# Substitutions in a minibinder against YceD

The target is YceD, the large ribosomal RNA subunit accumulation protein of Gammaproteobacteria, or possibly one domain of it. The site spans helices, strands and loops, mixing charged and nonpolar residues.

Target sequence: MLTEPLPNTLDVRKAAARGANVSGTLGAVKLPRFQALLADESGAIDAYLAFSRDEEDRAVIALKFEADVSVECQRCLQSMPLHLAGENTLAIVWTDEQARHLPRHLEPLIVTGEGYNLWELVEEELMLALPAFSYHDTEDCLQILSEYAEPAPEQEKGDKKPNPFDVLAQLKQDT

Starting binder, 76 residues with two helices: WEAVRGKRKLEMEARAKELEIFLLMVERAMEMIRRDAREKGEEMSQEDKAALKILENRRRLNERLLKILERRLKRW

Predicted starting complex, target first:
């Protein structure tokens, strides 16, 4: 269980040289781009960064995170809890040219100075971990849409305009 | 095997495609609402105005996500 805040800035090359492990907590309110995607300010994040040098002497970050957040259900528009977790392995490089020569499993992280903002790094991972569509799986949420969209059998097709919000649900059905 | 070692990049590419499709669907939905109001010659209803606002916000937020994905994939 993490109790200490994640440091905002760290010299990531020095951390990799000494094989540091850096972990900490964040409230989502500290992450403005991520917070903008959430339904309330209660979001809580745990982040874990393991710094190392690999066999090719590359500076590497193994990043993991877990978060509990609230997002807006895109079907009923009510708040819903969501648990996010993810991981990535990044290689610290100086230039875009160096980035293009990395193996496929290492994402480049271009760092040109001594300090790097760990909060912004974690923030982007969180933003990318959010699903494009978030729906309740509860029967109450599905029942509300069914009752609204499926009037009595006397309802004639063609008398209703397309519901623009229904188009969003179709994207999630892909196999 | 090879697919497992490159899995994250492939997942990010798939997500970028998903976001592109989502943004096209949102644009189409907004066009439907605006076109219907114009064809009726009526002022847009409060429900339609609220729907457009939600769709515009979702478009804006997902455009930001797509830009992040595209930037990171370009460097990778």
């Amino acid at each position: 269980m993490l109790t200490e805040p994640l440091p905002n800035t760290l010299d990531v090359r020095k951390a990799a040289a000494r094989g540091a492990n850096v972990s900490g907590t964040l409230g989502a309110v500290k992450l403005p781009r991520f917070q903008a995607l959430l339904a309330d300010e209660s979001g809580a994040i745990d982040a874990y960064l393991a710094f190392s040098r690999d066999e090719e002497d590359r500076a590497v970050i193994a990043l993991k995170f877990e978060a509990d957040v609230s997002v807006e259900c895109q079907r009923c528009l009510q708040s819903m809890p969501l648990h996010l977790a993810g991981e990535n392995t990044l290689a610290i490089v100086w230039t875009d040219e160096q980035a293009r020569h990395l193996p496929r499993h290492l994402e480049p992280l271009i760092v040109t100075g001594e300090g790097y903002n760990l909060w912004e790094l974690v923030e982007e991972e969180l933003m990318l971990a959010l699903p494009a569509f978030s729906y309740h799986d509860t029967e109450d949420c599905l029942q509300i849409l069914s009752e609204y969209a499926e009037p009595a059998p006397e309802q004639e097709k063609g008398d209703k305009k397309p519901n623009p919000f229904d188009v969003l649900a179709q994207l999630k059905q892909d196999t | 095997w090879e697919a497992v070692r490159g899995k994250r990049k492939l997942e990010m590419e798939a997500r970028a495609k998903e976001l592109e499709i989502f943004l096209l669907m949102v644009e189409r939905a907004m066009e439907m609402i605006r076109r219907d109001a114009r064809e009726k010659g009526e002022e847009m209803s409060q429900e339609d105005k609220a729907a457009l606002k939600i769709l515009e916000n979702r478009r804006r937020l997902n455009e930001r996500l797509l830009k992040i994905l595209e930037r990171r994939l370009k460097r990778w």

Every effect reported here rests on a model's assessment of a predicted interface, so structures and outcomes alike are computed, not measured. Each step modifies the baseline, the best design so far, which stays the same unless a replacement is stated.

## L to D at position 19, I to L at 54, R to F at 58

Problem: What follows from changing both helices?

Solution: Predicted binding is essentially unchanged. The pose shifts, and binder F58 rests against target Q74 and F133, while position 54 loosens from target F165. Gain and loss may cancel. Position 19 has little contact either way.

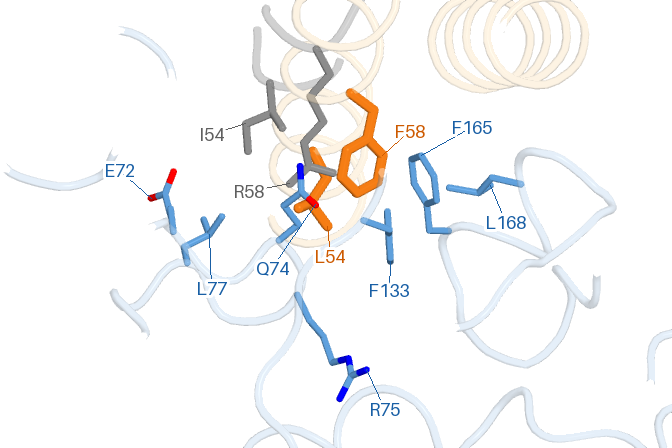
R to F at position 58 and I to L at 54 near target Q74, F133 and F165, with old side chains gray, new ones orange and target residues blue. Each close-up shows one of several predicted models, with close polar atoms joined by dashes; the text goes by what most predictions agree on, which may be fewer bonds.

## E to L at position 2

Problem: Does the binder's opening loop need this acid?

Solution: Predicted binding holds steady. Leucine gives up a salt bridge to target R104 and finds no lasting partner, so that bridge appears dispensable.

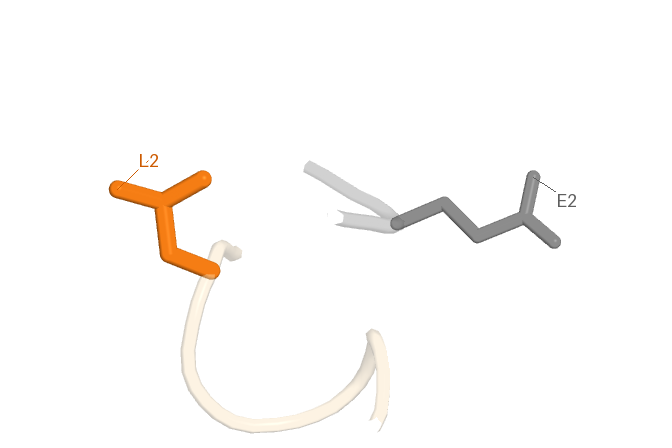
E to L at position 2, with the old binder overlaid on the new pose and no target residue close enough to draw.

## R to Q at position 15, L to E at 55, R to Y at 71

Problem: How do the helices fare with two fewer arginines and another acid?

Solution: Predicted binding is much weaker. Position 15 loses hydrogen bonds to the backbone of target L128 and L130, position 55 its packing against target P164 and F165, and position 71 its salt bridge to target E124. Any of these losses could contribute.

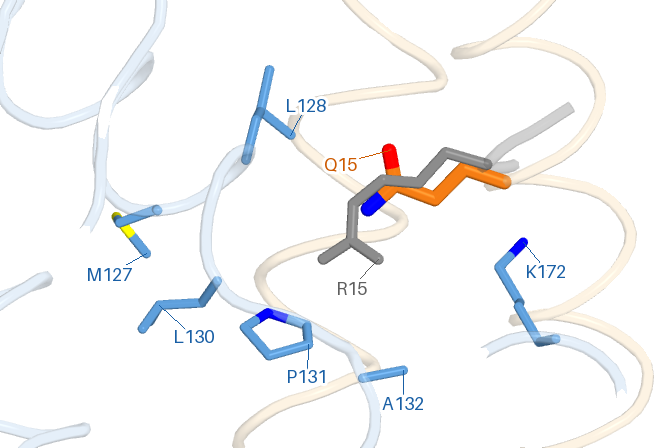
R to Q at position 15, near target L128, L130 and P131.

## L to Y at position 69

Problem: What does an aromatic ring do here in helix 2?

Solution: It leaves predicted binding about level. Tyrosine keeps leucine's contact with target L128 and adds a hydrogen bond to its backbone. An extra bond does not guarantee a gain.

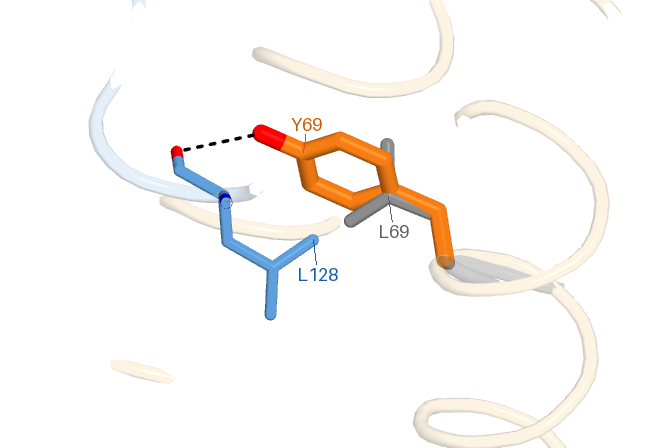
L to Y at position 69, beside target L128.

## I to M at position 21, I to L at 33, R to K at 72

Problem: Are these similar side chains interchangeable in the helices?

Solution: Together, the substitutions are predicted to diminish binding. Binder R72 forms salt bridges with target E107, E124 and E125, whereas lysine, with its smaller charged group, misses E125. Position 33 also loses target P164, and position 21 a faint contact with target L171, so the cause is not isolated.

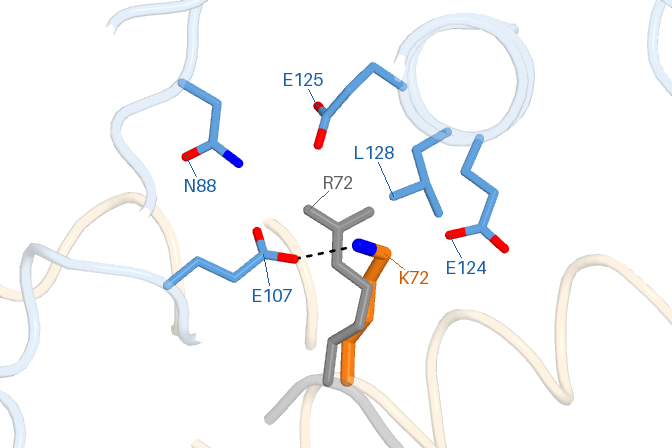
R to K at position 72, near target E107, E124 and E125.

## A to G at position 29

Problem: Does this methyl group in helix 1 matter?

Solution: Predicted binding hardly moves. Alanine lies against target P164, while glycine only grazes target V167 and L171. That small packing contact seems to contribute little.

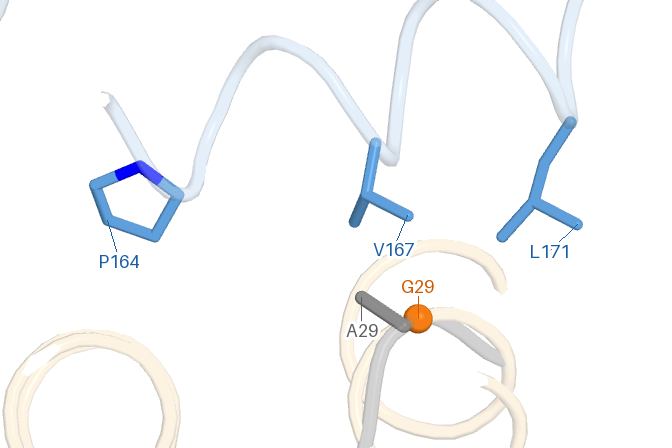
A to G at position 29, near target P164, V167 and L171.

## R to E at position 58

Problem: What does reversing this charge in helix 2 do?

Solution: Predicted binding stays much the same. Arginine merely brushes target E72, Q74, L77, F165 and L168, and glutamate only Q74. Neither charge appears to have a useful partner.

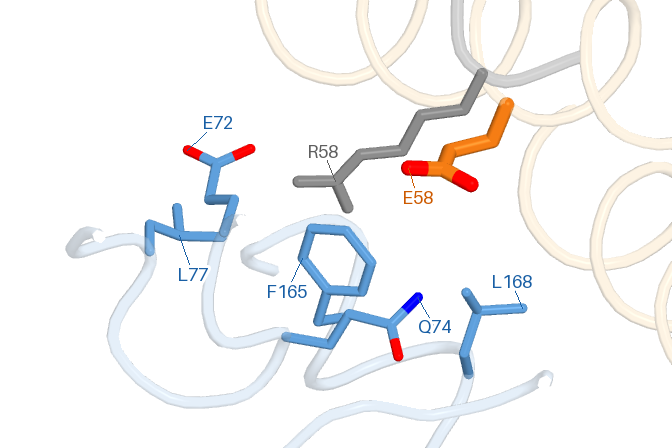
R to E at position 58, near target E72, Q74 and L77.

## R to F at position 72

Problem: Can a ring replace arginine late in helix 2?

Solution: Predicted binding is far weaker, and the binder cannot be placed reliably. Phenylalanine cannot form arginine's salt bridges to target E107, E124 and E125, which is the likely reason.

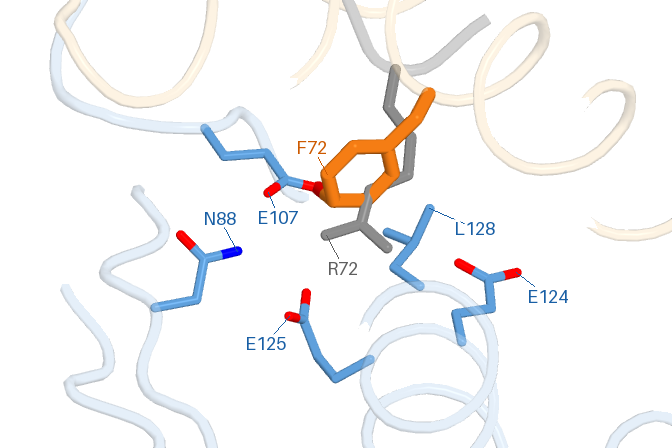
R to F at position 72, with target E107, E124 and E125.

## L to M at position 10, F to V at 22, V to A at 26

Problem: How does helix 1 respond to these nonpolar substitutions?

Solution: Little changes in predicted binding. Position 22 keeps target F133, but both it and position 26 lose touch with target L168. Position 10 remains unengaged. New contacts, including binder I54 against target Q74 and L77, may compensate.

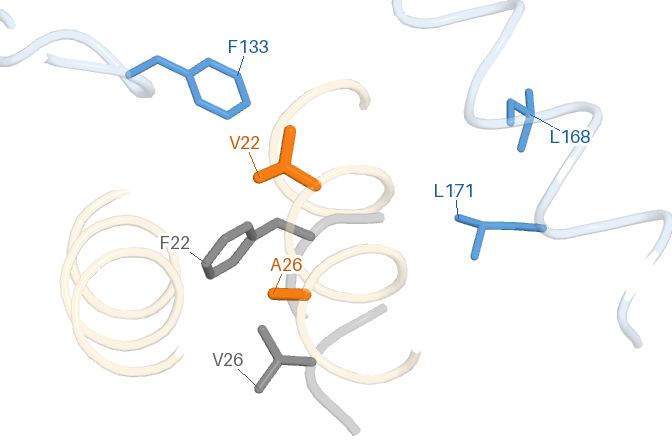
F to V at position 22 and V to A at 26, near target F133, L168 and L171.

## I to L at position 21, I to L at 33, R to E at 72

Problem: What happens when two leucines accompany a charge reversal?

Solution: This step is predicted to diminish binding sharply. No reliable pose emerges, so new contacts cannot be read. Glutamate at position 72 probably repels the target acids that arginine pairs with, though the leucines could contribute.

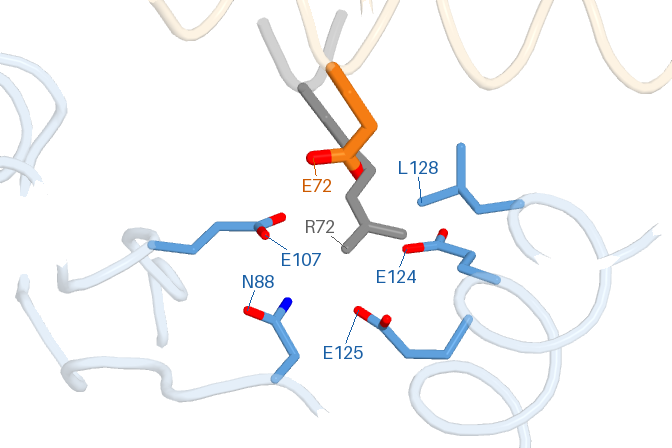
R to E at position 72, with target E107, E124 and E125.

## E to R at position 18, R to W at 58, I to V at 68

Problem: What comes of reversing a charge in helix 1 and redistributing bulk in helix 2?

Solution: Predicted binding is stronger, and all three substitutions enter the baseline. Where arginine made only glancing contact, binder W58 hydrogen-bonds to the backbone of target Q74 and nestles against target Q74, F133, P164, F165 and L168. Its broad ring and NH group plausibly suit this largely nonpolar patch.

The pose shifts, position 18 moves from target A132 to D174 and T175, and binder V68 retains target E124, M127 and L128. Tryptophan's share of the gain is not isolated.

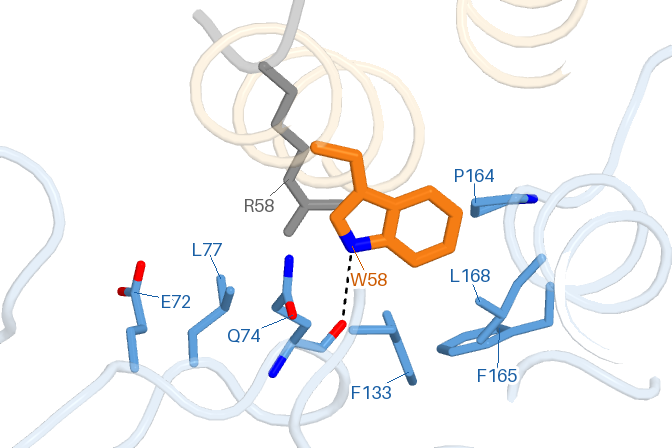
R to W at position 58, near target Q74, F133, P164, F165 and L168.

## K to R at position 40, N to Q at 62, W to F at 76

Problem: How do conservative substitutions in both helices and the tail fare?

Solution: Predicted binding becomes much weaker. Binder W76 hydrogen-bonds to the backbone of target R104 and L106. Phenylalanine, smaller and lacking the ring NH, keeps only the packing against target E107 and P108. This is a plausible cause, though position 40 also loses a faint contact and position 62 gains a bond to the backbone of target A132.

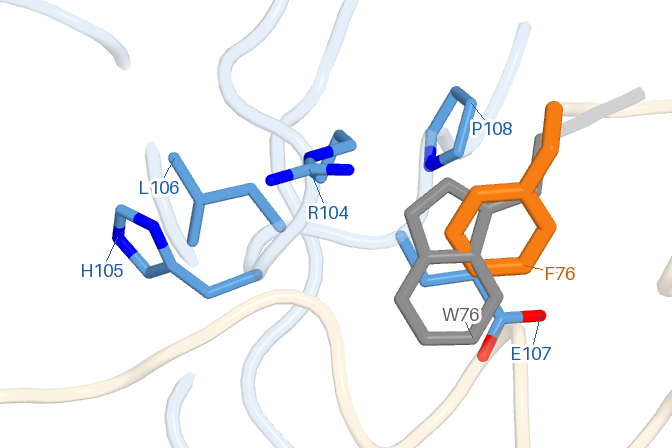
W to F at position 76, near target R104, L106, E107 and P108.

## R to Q at position 72

Problem: Will a neutral polar side chain serve here?

Solution: Glutamine is predicted to diminish binding greatly. The pose shifts, and hydrogen bonds to target R33 and E124 replace the salt bridges. Polarity without positive charge seems insufficient.

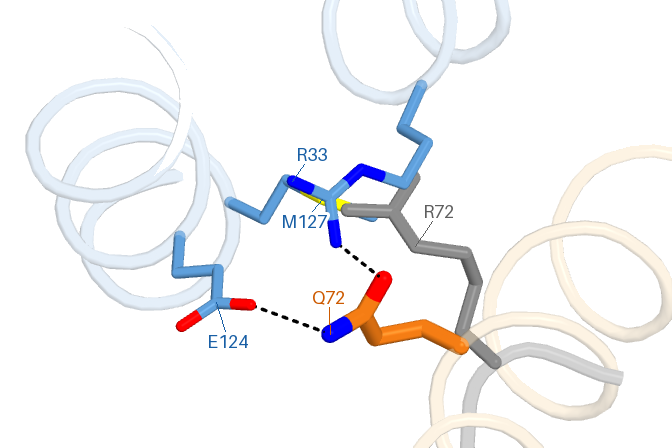
R to Q at position 72, near target R33, E124 and M127, with the old binder overlaid on the new pose.

## R to E at position 72

Problem: What does this reversal do alone?

Solution: Predicted binding is far weaker, with no dependable placement of the binder. The reversal therefore suffices without the earlier leucines, consistent with repulsion from target E107, E124 and E125.

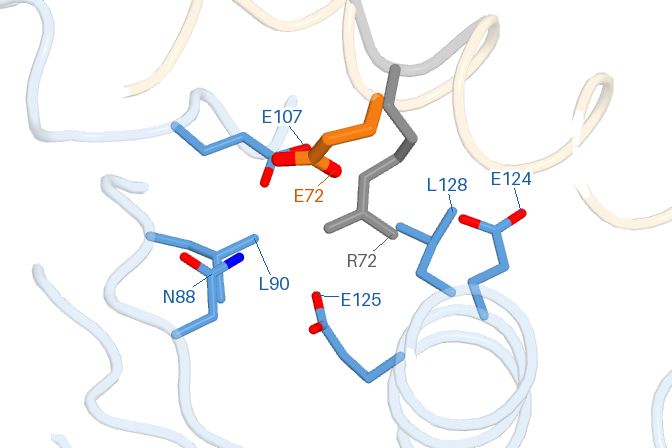
R to E at position 72, overlaid on the earlier design's pose near target E107, E124 and E125.

## M to Q at position 12, R to H at 28, R to Y at 72

Problem: How does tyrosine fare alongside two substitutions in helix 1?

Solution: The result is much weaker predicted binding. Binder Y72 hydrogen-bonds to target E107 and leans on target L128, but forms no salt bridges. Positions 12 and 28 have little or no contact before or after, which points to the lost charge at 72.

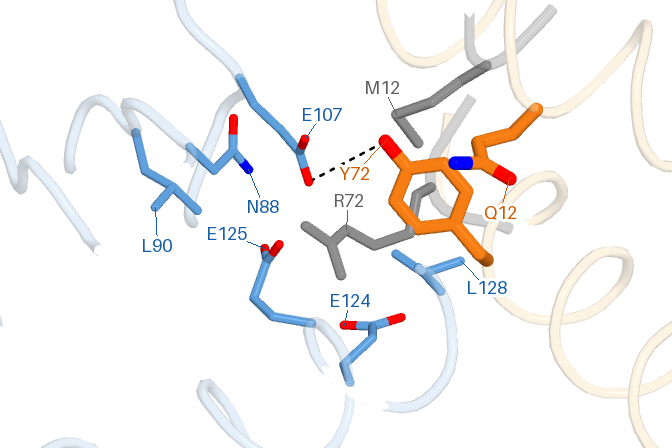
R to Y at position 72 and M to Q at 12, near target E107, E124, E125 and L128.

## N to Y at position 62

Problem: What does a larger polar residue do midway along helix 2?

Solution: It is predicted to boost binding and joins the baseline. Asparagine only skims target A132, whereas tyrosine hydrogen-bonds to that residue's backbone and to target Q74. Its longer reach probably brings the hydroxyl within range of both.

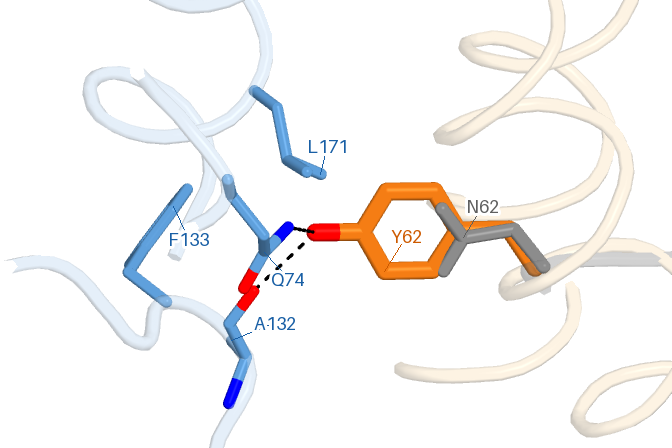
N to Y at position 62, near target Q74, A132 and F133.

## M to K at position 25, D to W at 36, L to K at 61

Problem: What follows from making the helices more positive?

Solution: Predicted binding is weaker. Position 25 trades target V167 and Q170 for L171 and a salt bridge to D174, while position 36 loses its bridge to target K161. Position 61 still meets target L37, but now puts a charge beside that nonpolar residue. The losses may outweigh the new bridge.

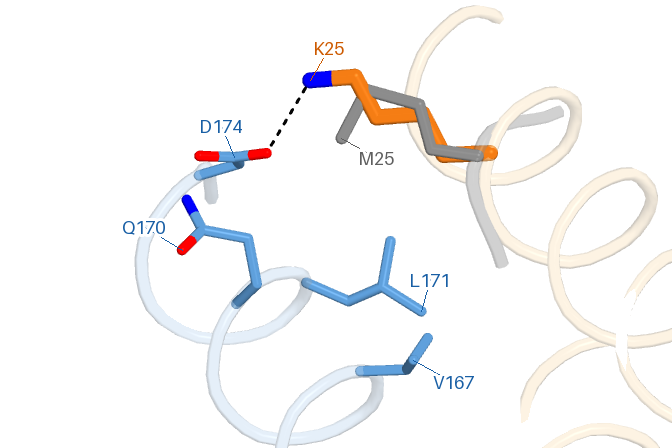
M to K at position 25, near target V167, Q170, L171 and D174.

## The final design and what YceD wants

The best design carries E to R at position 18, R to W at 58, N to Y at 62 and I to V at 68. Its predicted binding is much stronger than the starting binder's, and its interface is modelled with confidence.

Final sequence: WEAVRGKRKLEMEARAKRLEIFLLMVERAMEMIRRDAREKGEEMSQEDKAALKILENWRRLYERLLKVLERRLKRW

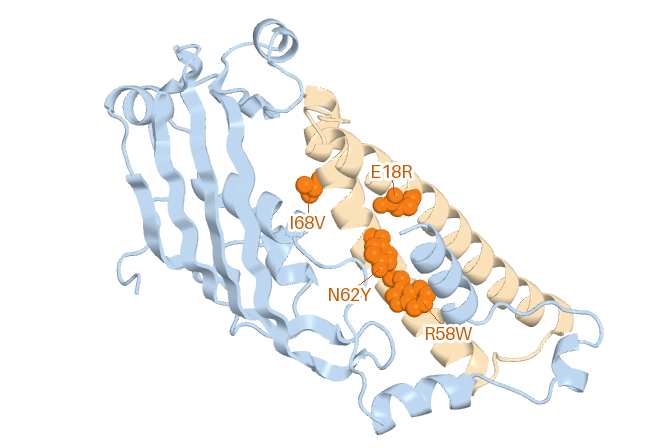
The final complex, with the target pale blue, the binder pale orange and side chains that differ from the start as orange spheres.

The predictions most clearly favor arginine at binder position 72, facing target E107, E124 and E125, and tyrosine at 62, reaching target Q74 and A132. Less directly, grouped substitutions favor tryptophans at 58 and 76, which combine packing with backbone hydrogen bonds. They also support keeping binder R15 for the target backbone, binder D36 and R71 for salt bridges, and nonpolar side chains at 25, 33, 55 and 61.

Binder positions 2, 29 and 69 tolerate the substitutions tried. The predictions argue against neutral or acidic residues at 72 and, more tentatively, against lysine there, phenylalanine at 76 and charges on the nonpolar contact face.